# A nanobody against a cysteine-rich CPCC domain protein

The surface this nanobody covers on its target, a cysteine-rich CPCC domain-containing protein from Bacillaceae, consists largely of loops, together with a short helix and a tyrosine on a strand. Hydrophobic side chains lie among acidic ones, and glycines leave part of the backbone exposed. All structures and binding outcomes described here are computed, not measured in a laboratory.

Target sequence: MNEKLFTCPCCGYKTLEERYNYETCLICKWMDDDIQEDFPDLKGGANEESLREAQKNFKEIGKCSKLLLHRESAPISQYEKDKDWKSLEQE

Starting nanobody: QLQLVESGGGLVQAGGSMRLSCAASGSISDYLMGWHRQAPGKQRELVAAISPDGTAYDDSVKGRFTISRDNTKNTVYLQMNSLKVEDTAVYYCARFDYGPGRRRYWGQGTQVTVSS

The two are predicted to dock like this:
Amino acid sequence: MNEKLFTCPCCGYKTLEERYNYETCLICKWMDDDIQEDFPDLKGGANEESLREAQKNFKEIGKCSKLLLHRESAPISQYEKDKDWKSLEQE
Amino acid sequence: QLQLVESGGGLVQAGGSMRLSCAASGSISDYLMGWHRQAPGKQRELVAAISPDGTAYDDSVKGRFTISRDNTKNTVYLQMNSLKVEDTAVYYCARFDYGPGRRRYWGQGTQVTVSS
């Protein structure tokens, strides 16, 4: 069991065992791509959508992409929401 | 094993132009490709990136540098215009893999020196 989880930049839940290694968030299915985090309007990295669009998608449909709606999400209740995280819309 | 080979670097006067090339030993068409640079004593930084769906640039090079690619030649380019002394660095090409292994492939680098 990992002692610390890192915050997913798409959904704000602490789901990542490490950062910037393309780990897929268990909740929203965002792949942790540091290039798309640094350039939040870049499409077609590890994720088809940009980070900005992925955050909007998560808010609306619970996943970073409509193409991933069939993927099973881990229950949100099992993860901590990072109190310090803000979406790109909120910044 | 994917290999990336940069070329096109050298000495250029400030205000000049230079085009870098990165030849890949395999396909680039479905990947995020990037140009990074590292000046002496500094960390390597992303300068420009190109994906199947778009491009991105560091603010310090916007309007001066253009990343492009030729997927049939497995080659990525960096057109550098209006060069400044602070653009002096070793420039590295990279490919970012998202599958098993989750590797970043780097070239050996090409030196760009901008003189005043």
């Amino acid at each position: 069991m990992n002692e610390k989880l890192f915050t997913c930049p798409c959904c704000g839940y602490k789901t990542l065992e490490e950062r910037y290694n393309y780990e897929t968030c268990l909740i929203c299915k965002w792949m942790d791509d540091d290039i798309q985090e640094d350039f939040p309007d870049l499409k077609g990295g590890a994720n088809e959508e940009s980070l900005r669009e992925a955050q909007k998608n998560f808010k609306e449909i619970g996943k970073c992409s409509k193409l991933l709606l069939h993927r099973e999400s881990a229950p949100i209740s099992q993860y901590e929401k990072d109190k310090d995280w803000k979406s790109l819309e909120q910044e | 094993q994917l290999q990336l080979v940069e070329s096109g670097g050298g000495l250029v006067q400030a205000g000049g132009s230079m085009r870098l090339s990165c030849a890949a030993s395999g396909s680039i068409s479905d990947y995020l490709m990037g140009w990074h640079r590292q000046a002496p004593g500094k960390q390597r930084e992303l300068v420009a990136a190109i994906s199947p769906d778009g491009t991105a640039y560091d603010d310090s090079v916007k309007g001066r540098f253009t990343i492009s690619r030729d997927n049939t030649k497995n080659t990525v380019y960096l057109q550098m215009n209006s060069l400044k002394v602070e653009d002096t660095a070793v420039y590295y090409c990279a490919r970012f893999d998202y599958g098993p292994g989750r590797r970043r492939y780097w070239g050996q680098g090409t030196q760009v020196t901008v003189s005043s």

Residues are numbered sequentially along each chain, without an antibody numbering scheme. Each variant is made from the incumbent, the best design so far, and compared with it.

## S51->Q and R102->W

Binder S51, in CDR2, hydrogen-bonds to the backbone of target K43 and rests against G44. Binder R102, in CDR3, lies against target Y22.

The variant scores below the starting design, which remains the incumbent. No reliable binding arrangement emerges. Glutamine may be too long for serine's backbone bond, but the tryptophan could also be responsible.

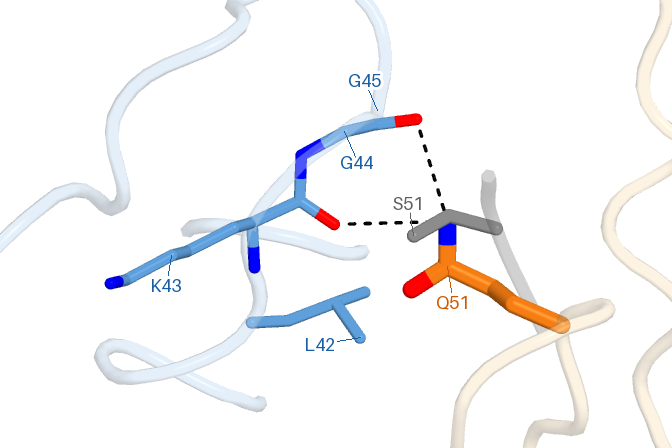
S51->Q beside target K43 and G44, with the old side chain in gray, the new one in orange and target residues in blue. These views use one predicted model apiece and draw its polar contacts as dashes; the text follows the consensus of the predictions, so the two can differ.

## L32->W and R104->E

In CDR1, L32 contacts target I35, L42 and G45. In CDR3, R104 hydrogen-bonds to target Y22 and forms a salt bridge with D34.

This pair scores far below the incumbent, and its placement on the target is uncertain. Glutamate would be expected to repel target D34, while tryptophan may crowd the leucine's site.

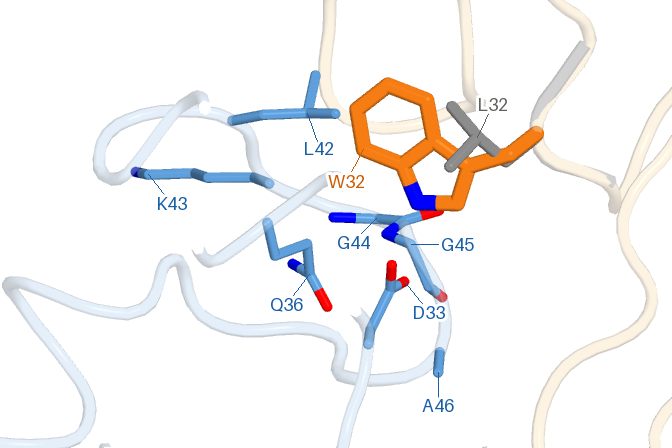
L32->W near target L42 and G45, with the variant laid onto the earlier design's pose.

## F96->V and R102->G

Both mutations shrink CDR3 side chains: F96 sits against target I35, and R102 against target Y22.

The variant scores about level with the incumbent, which stays. Binder V96 now meets target Y22, binder G102 only grazes target N21, and binder L32 loses touch with target L42. Neither large side chain appears indispensable, although opposing effects could cancel.

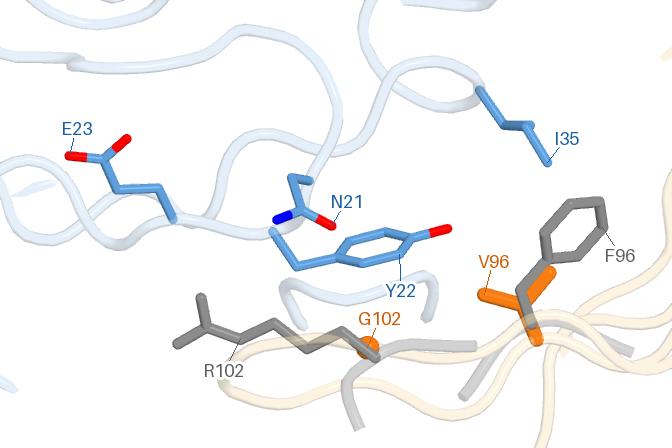
F96->V and R102->G with target N21, Y22 and I35.

## S51->W and G54->Y

Two aromatic rings enter CDR2. They replace S51, which bonds to the target's K43 backbone, and G54, which brushes target L42 and K43.

The result scores below the incumbent and yields no dependable complex. Tryptophan removes the bonding hydroxyl, and either ring may be too bulky so near the target loop.

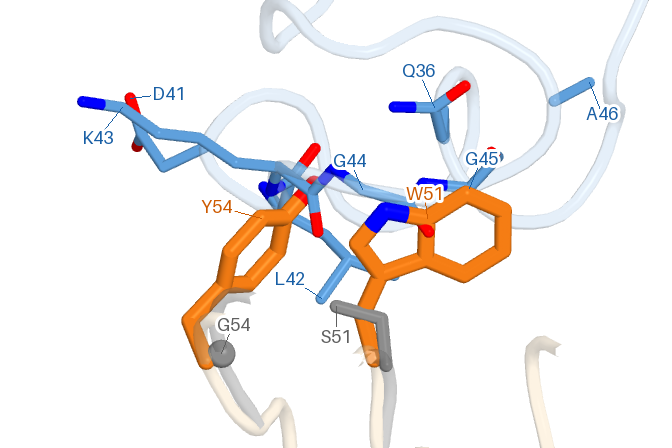
S51->W and G54->Y near target L42, K43 and G44, with the variant laid onto the earlier design's pose.

## S51->Y and Y98->W

Binder S51, the partner of target K43 and G44, becomes tyrosine. In CDR3, Y98, which lies across target Y22, G45 and A46, becomes tryptophan.

Together they score below the incumbent, with no trustworthy geometry to inspect. Each replacement of the serine so far is larger, suggesting limited room, but each comes with a second mutation.

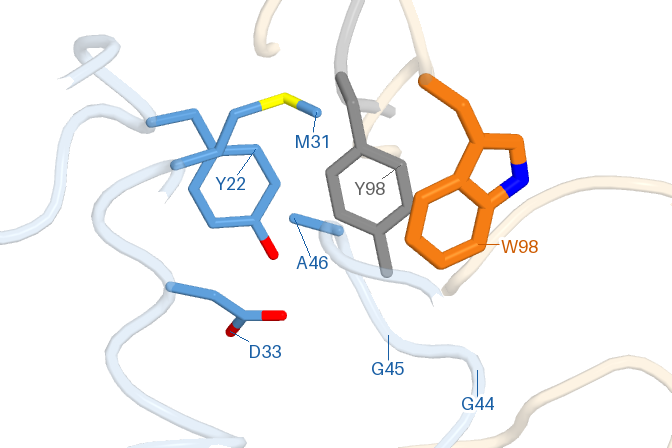
Y98->W with target Y22, G45 and A46.

## A56->G and R102->P

The methyl group of A56, in CDR2, contacts target F39 and L42. Binder R102 leans on target Y22.

The variant scores far above the incumbent and replaces it, carrying both mutations forward. Binder G56 keeps only faint contact with the alanine's partners, while P102 retains target Y22. Binder A49 now reaches target F39, and the hydrogen bond from binder R104 moves from target Y22 to the Y20 backbone. Glycine may let CDR2 settle closer, and proline may stiffen CDR3, but their contributions cannot be separated here.

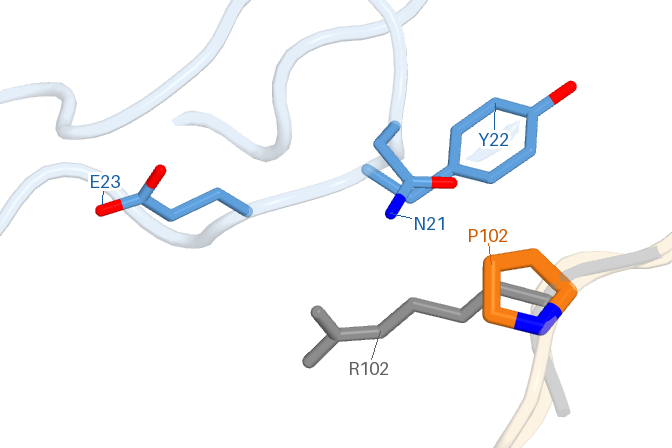
R102->P beside target N21, Y22 and E23.

## S51->N and F96->L

In the incumbent, binder S51 still bonds to the backbone of target K43, and binder F96 still contacts target I35.

These mutations score far below the incumbent, leaving the binding mode unresolved. Since a smaller residue at position 96 is tolerated in an earlier variant, suspicion falls on asparagine, which is polar but may not reproduce serine's geometry. The pairing prevents a firm attribution.

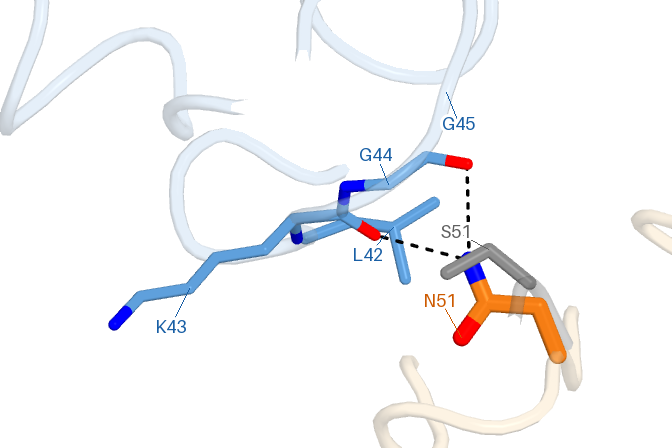
S51->N beside target K43 and G44.

## A49->V and Y57->G

Both CDR2 residues face target F39, with A49 pressed against the ring and Y57 only skimming it.

The pair scores far below the incumbent, and no convincing complex is predicted. Branched valine may overfill a close contact, or glycine may loosen the binder's backbone.

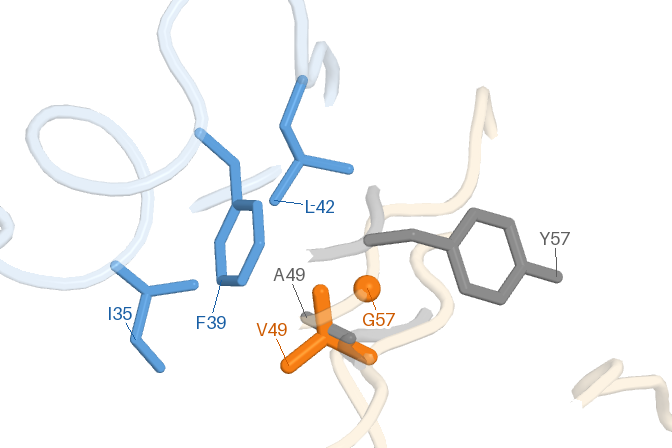
A49->V and Y57->G with target I35, F39 and L42.

## D53->Y and Y98->Q

In CDR2, D53 contacts target K43 and G44, close to the like charge of target E48. Binder Y98 covers target Y22, G45 and A46.

This variant scores below the incumbent. Binder Y53 keeps the aspartate's packing, and Q98 touches target Y22 and A46 while hydrogen-bonding to the G45 backbone. Binder R104 loses its bond to target Y20. Removing a likely repulsion and adding a hydrogen bond are not enough, perhaps because polar glutamine is costly to withdraw from water.

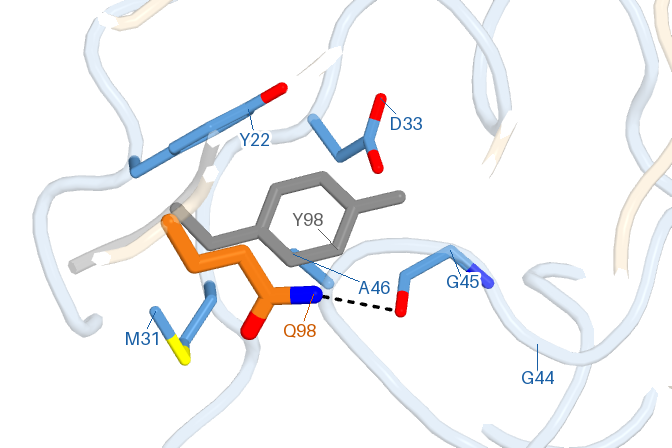
Y98->Q with target Y22, G45 and A46.

## Y98->M and R104->M

Methionine replaces binder Y98, which rests on target Y22, G45 and A46, and binder R104, which pairs with target D34 and bonds to the Y20 backbone.

The design scores far below the incumbent and cannot be placed with confidence. Neutral methionine cannot form the salt bridge, a plausible cause, though position 98 may contribute.

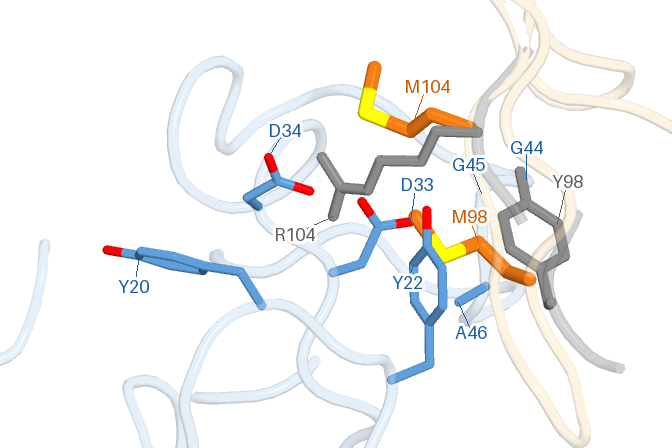
R104->M and Y98->M near target Y20, Y22 and D34, with the variant laid onto the earlier design's pose.

## R104->F

Here binder R104, the partner of target D34 and the Y20 backbone, changes alone.

The single mutation scores far below the incumbent. The phenylalanine settles against target I35, and binder Y98 gains a hydrogen bond to target D33. Neither apparently compensates for leaving target D34 without its positive partner.

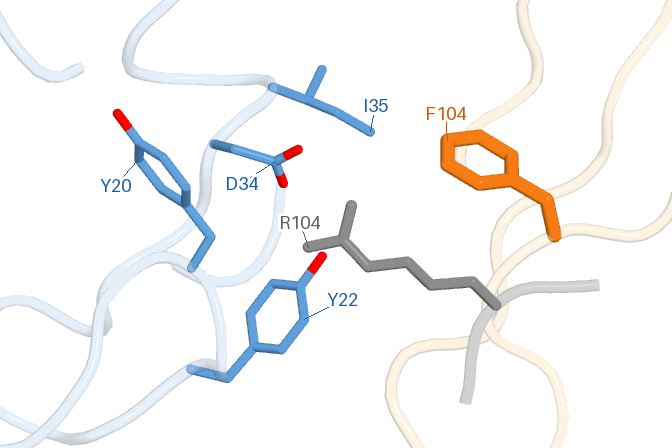
R104->F with target Y20, D34 and I35.

## P102->R and R104->K

Binder P102, against target Y22, returns to arginine. Binder R104, engaged with target D34 and Y20, becomes lysine.

The variant scores roughly even with the incumbent, so neither mutation is kept. Binder K104 preserves the salt bridge, both new side chains contact target Y22, and binder R102 bonds to the backbone of target N21. Positive charge at position 104 thus seems to matter more than arginine's particular shape.

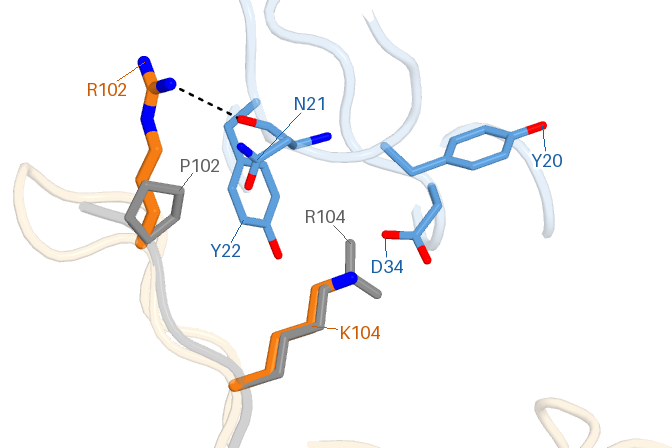
R104->K and P102->R with target N21, Y22 and D34.

## T55->I and F96->W

In CDR2, T55 makes only glancing contact with target L42. Binder F96 sits on target I35.

The combination scores far below the incumbent. Binder I55 remains peripheral, while W96 keeps target I35 and adds a hydrogen bond to Y22. Binder R104 loses its bond to target Y20. The larger ring may disturb CDR3, but the contacts do not clearly explain so large a drop.

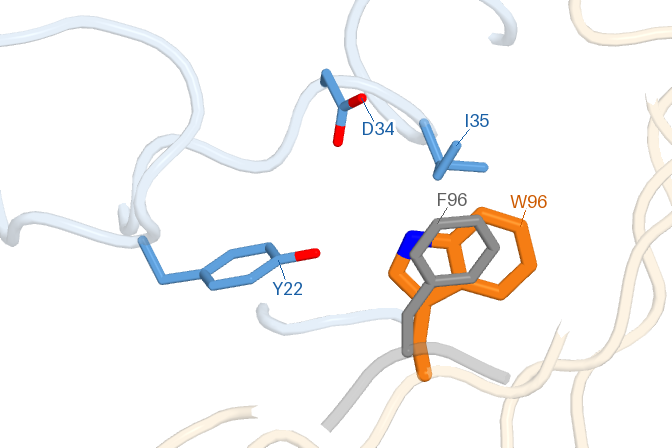
F96->W with target Y22, D34 and I35.

## G56->F and F96->K

Binder G56, in faint contact with target F39 and L42, acquires a ring. Binder F96, against target I35, becomes a positively charged residue.

Scoring below the incumbent, this variant adopts a different pose. Binder F56 lies against target E48, and binder K96 contacts target M31 and forms a salt bridge with E48. Either the bulk or the charge may be incompatible with the earlier arrangement.

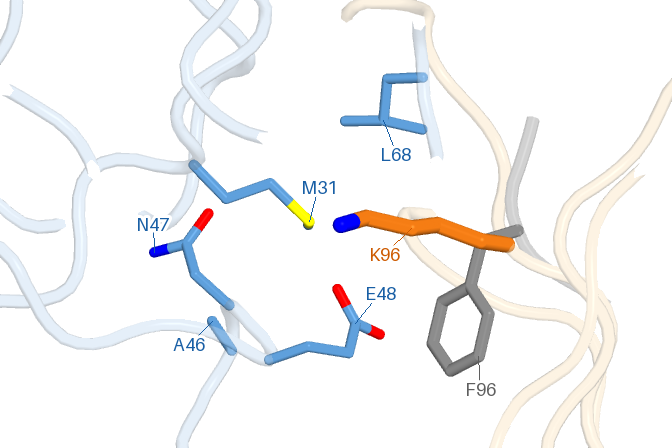
F96->K near target M31 and E48, with the old binder laid onto the new pose.

## D97->M

In CDR3, D97 has only marginal contact with target Y22.

Its replacement scores far below the incumbent. Methionine is equally marginal, while binder R103 gains contact with target N21 and binder R104 loses its bond to target Y20. Direct contacts explain little, so the aspartate may instead help shape its own loop.

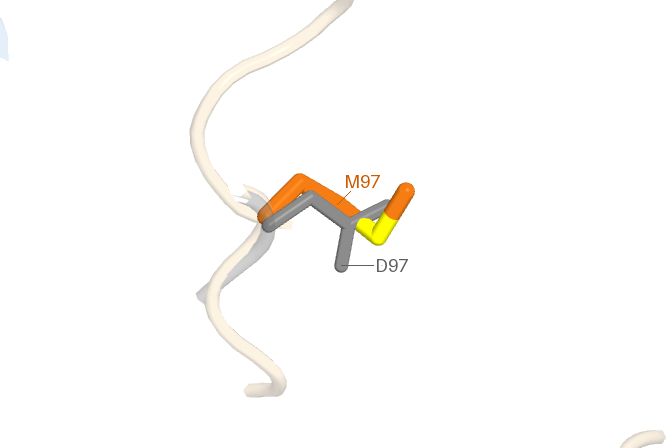
D97->M, with no target residue close enough to be drawn.

## Y57->I

Binder Y57 lies at the edge of the interface in CDR2, just brushing target F39.

With isoleucine here, the variant scores above the incumbent and takes its place. Contact with target F39 remains slight and does not explain the gain. A beta-branched side chain may better support the local backbone.

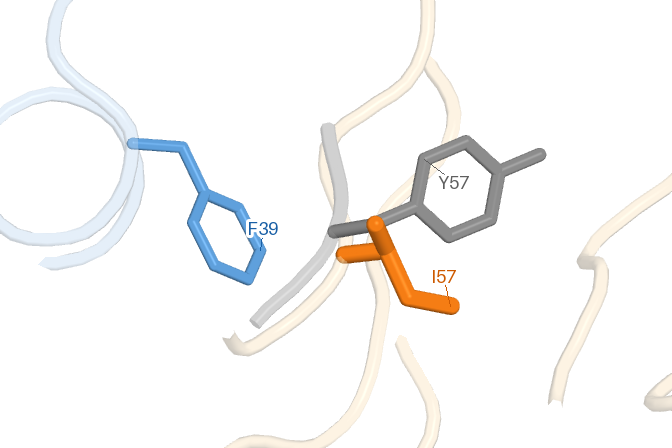
Y57->I beside target F39.

## F96->Y and Y98->I

Binder F96, on target I35, gains a hydroxyl. Binder Y98, spanning target Y22, G45 and A46, becomes smaller and aliphatic.

The pair scores above the incumbent, and both mutations are kept. Binder Y96 retains target I35, and binder I98 retains target Y22 and A46. Binder R104 loses its bond to target Y20, so that bond appears dispensable. Compact hydrophobic packing at position 98 may suit this patch, but neither mutation is tested alone.

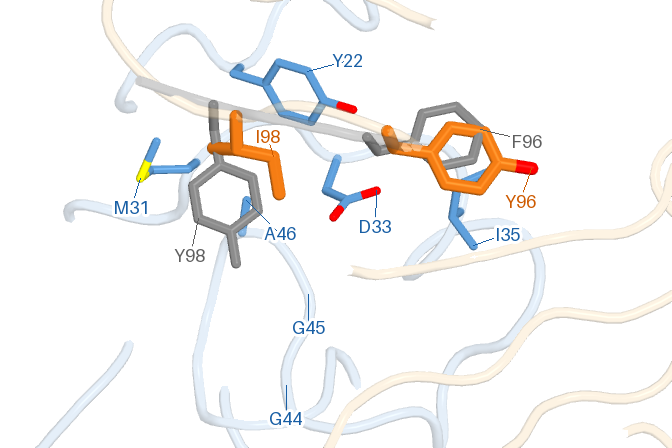
Y98->I and F96->Y with target Y22, I35 and A46.

## The resulting design and the target's preferences

The best design carries A56->G, Y57->I, F96->Y, Y98->I and R102->P. It scores far above the start, and its interface is predicted with confidence.

Final sequence: QLQLVESGGGLVQAGGSMRLSCAASGSISDYLMGWHRQAPGKQRELVAAISPDGTGIDDSVKGRFTISRDNTKNTVYLQMNSLKVEDTAVYYCARYDIGPGPRRYWGQGTQVTVSS

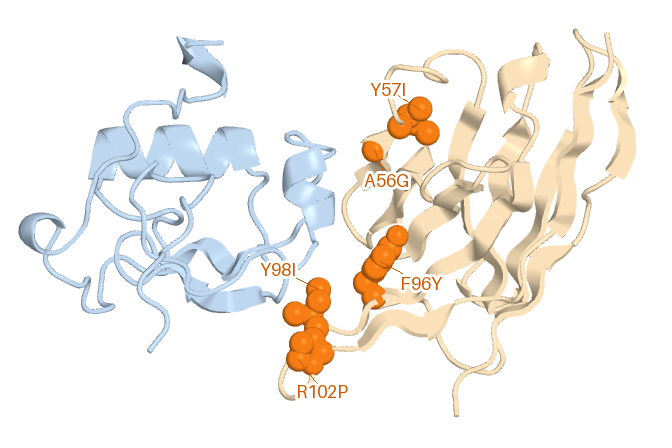
The whole final complex, with the target pale blue, the binder pale orange and side chains that differ from the start as orange spheres.

The predictions most clearly favor a positive side chain at binder position 104, arginine or probably lysine, opposite target D34. They also favor keeping binder S51 against the target's K43 backbone, although every test of it includes another mutation. Binder D53 rests on the same loop despite nearby target E48.

Hydrophobic packing carries much of the remaining modelled interface. Binder L32, Y96 and framework L46 gather around target I35, binder L46 and A49 meet target F39, and binder I98 and P102 contact target Y22. The preferred combination has small residues at positions 49 and 56, isoleucine at 57 and 98, and aspartate at 97, while position 102 appears more permissive.

The predictions argue against removing the positive charge at 104, enlarging S51, or treating D97 as free to change because it makes little contact. Tryptophan at 32, 96 or 98 also appears only in lower-scoring pairs. This surface seems to favor matched charge and close fit over added bulk.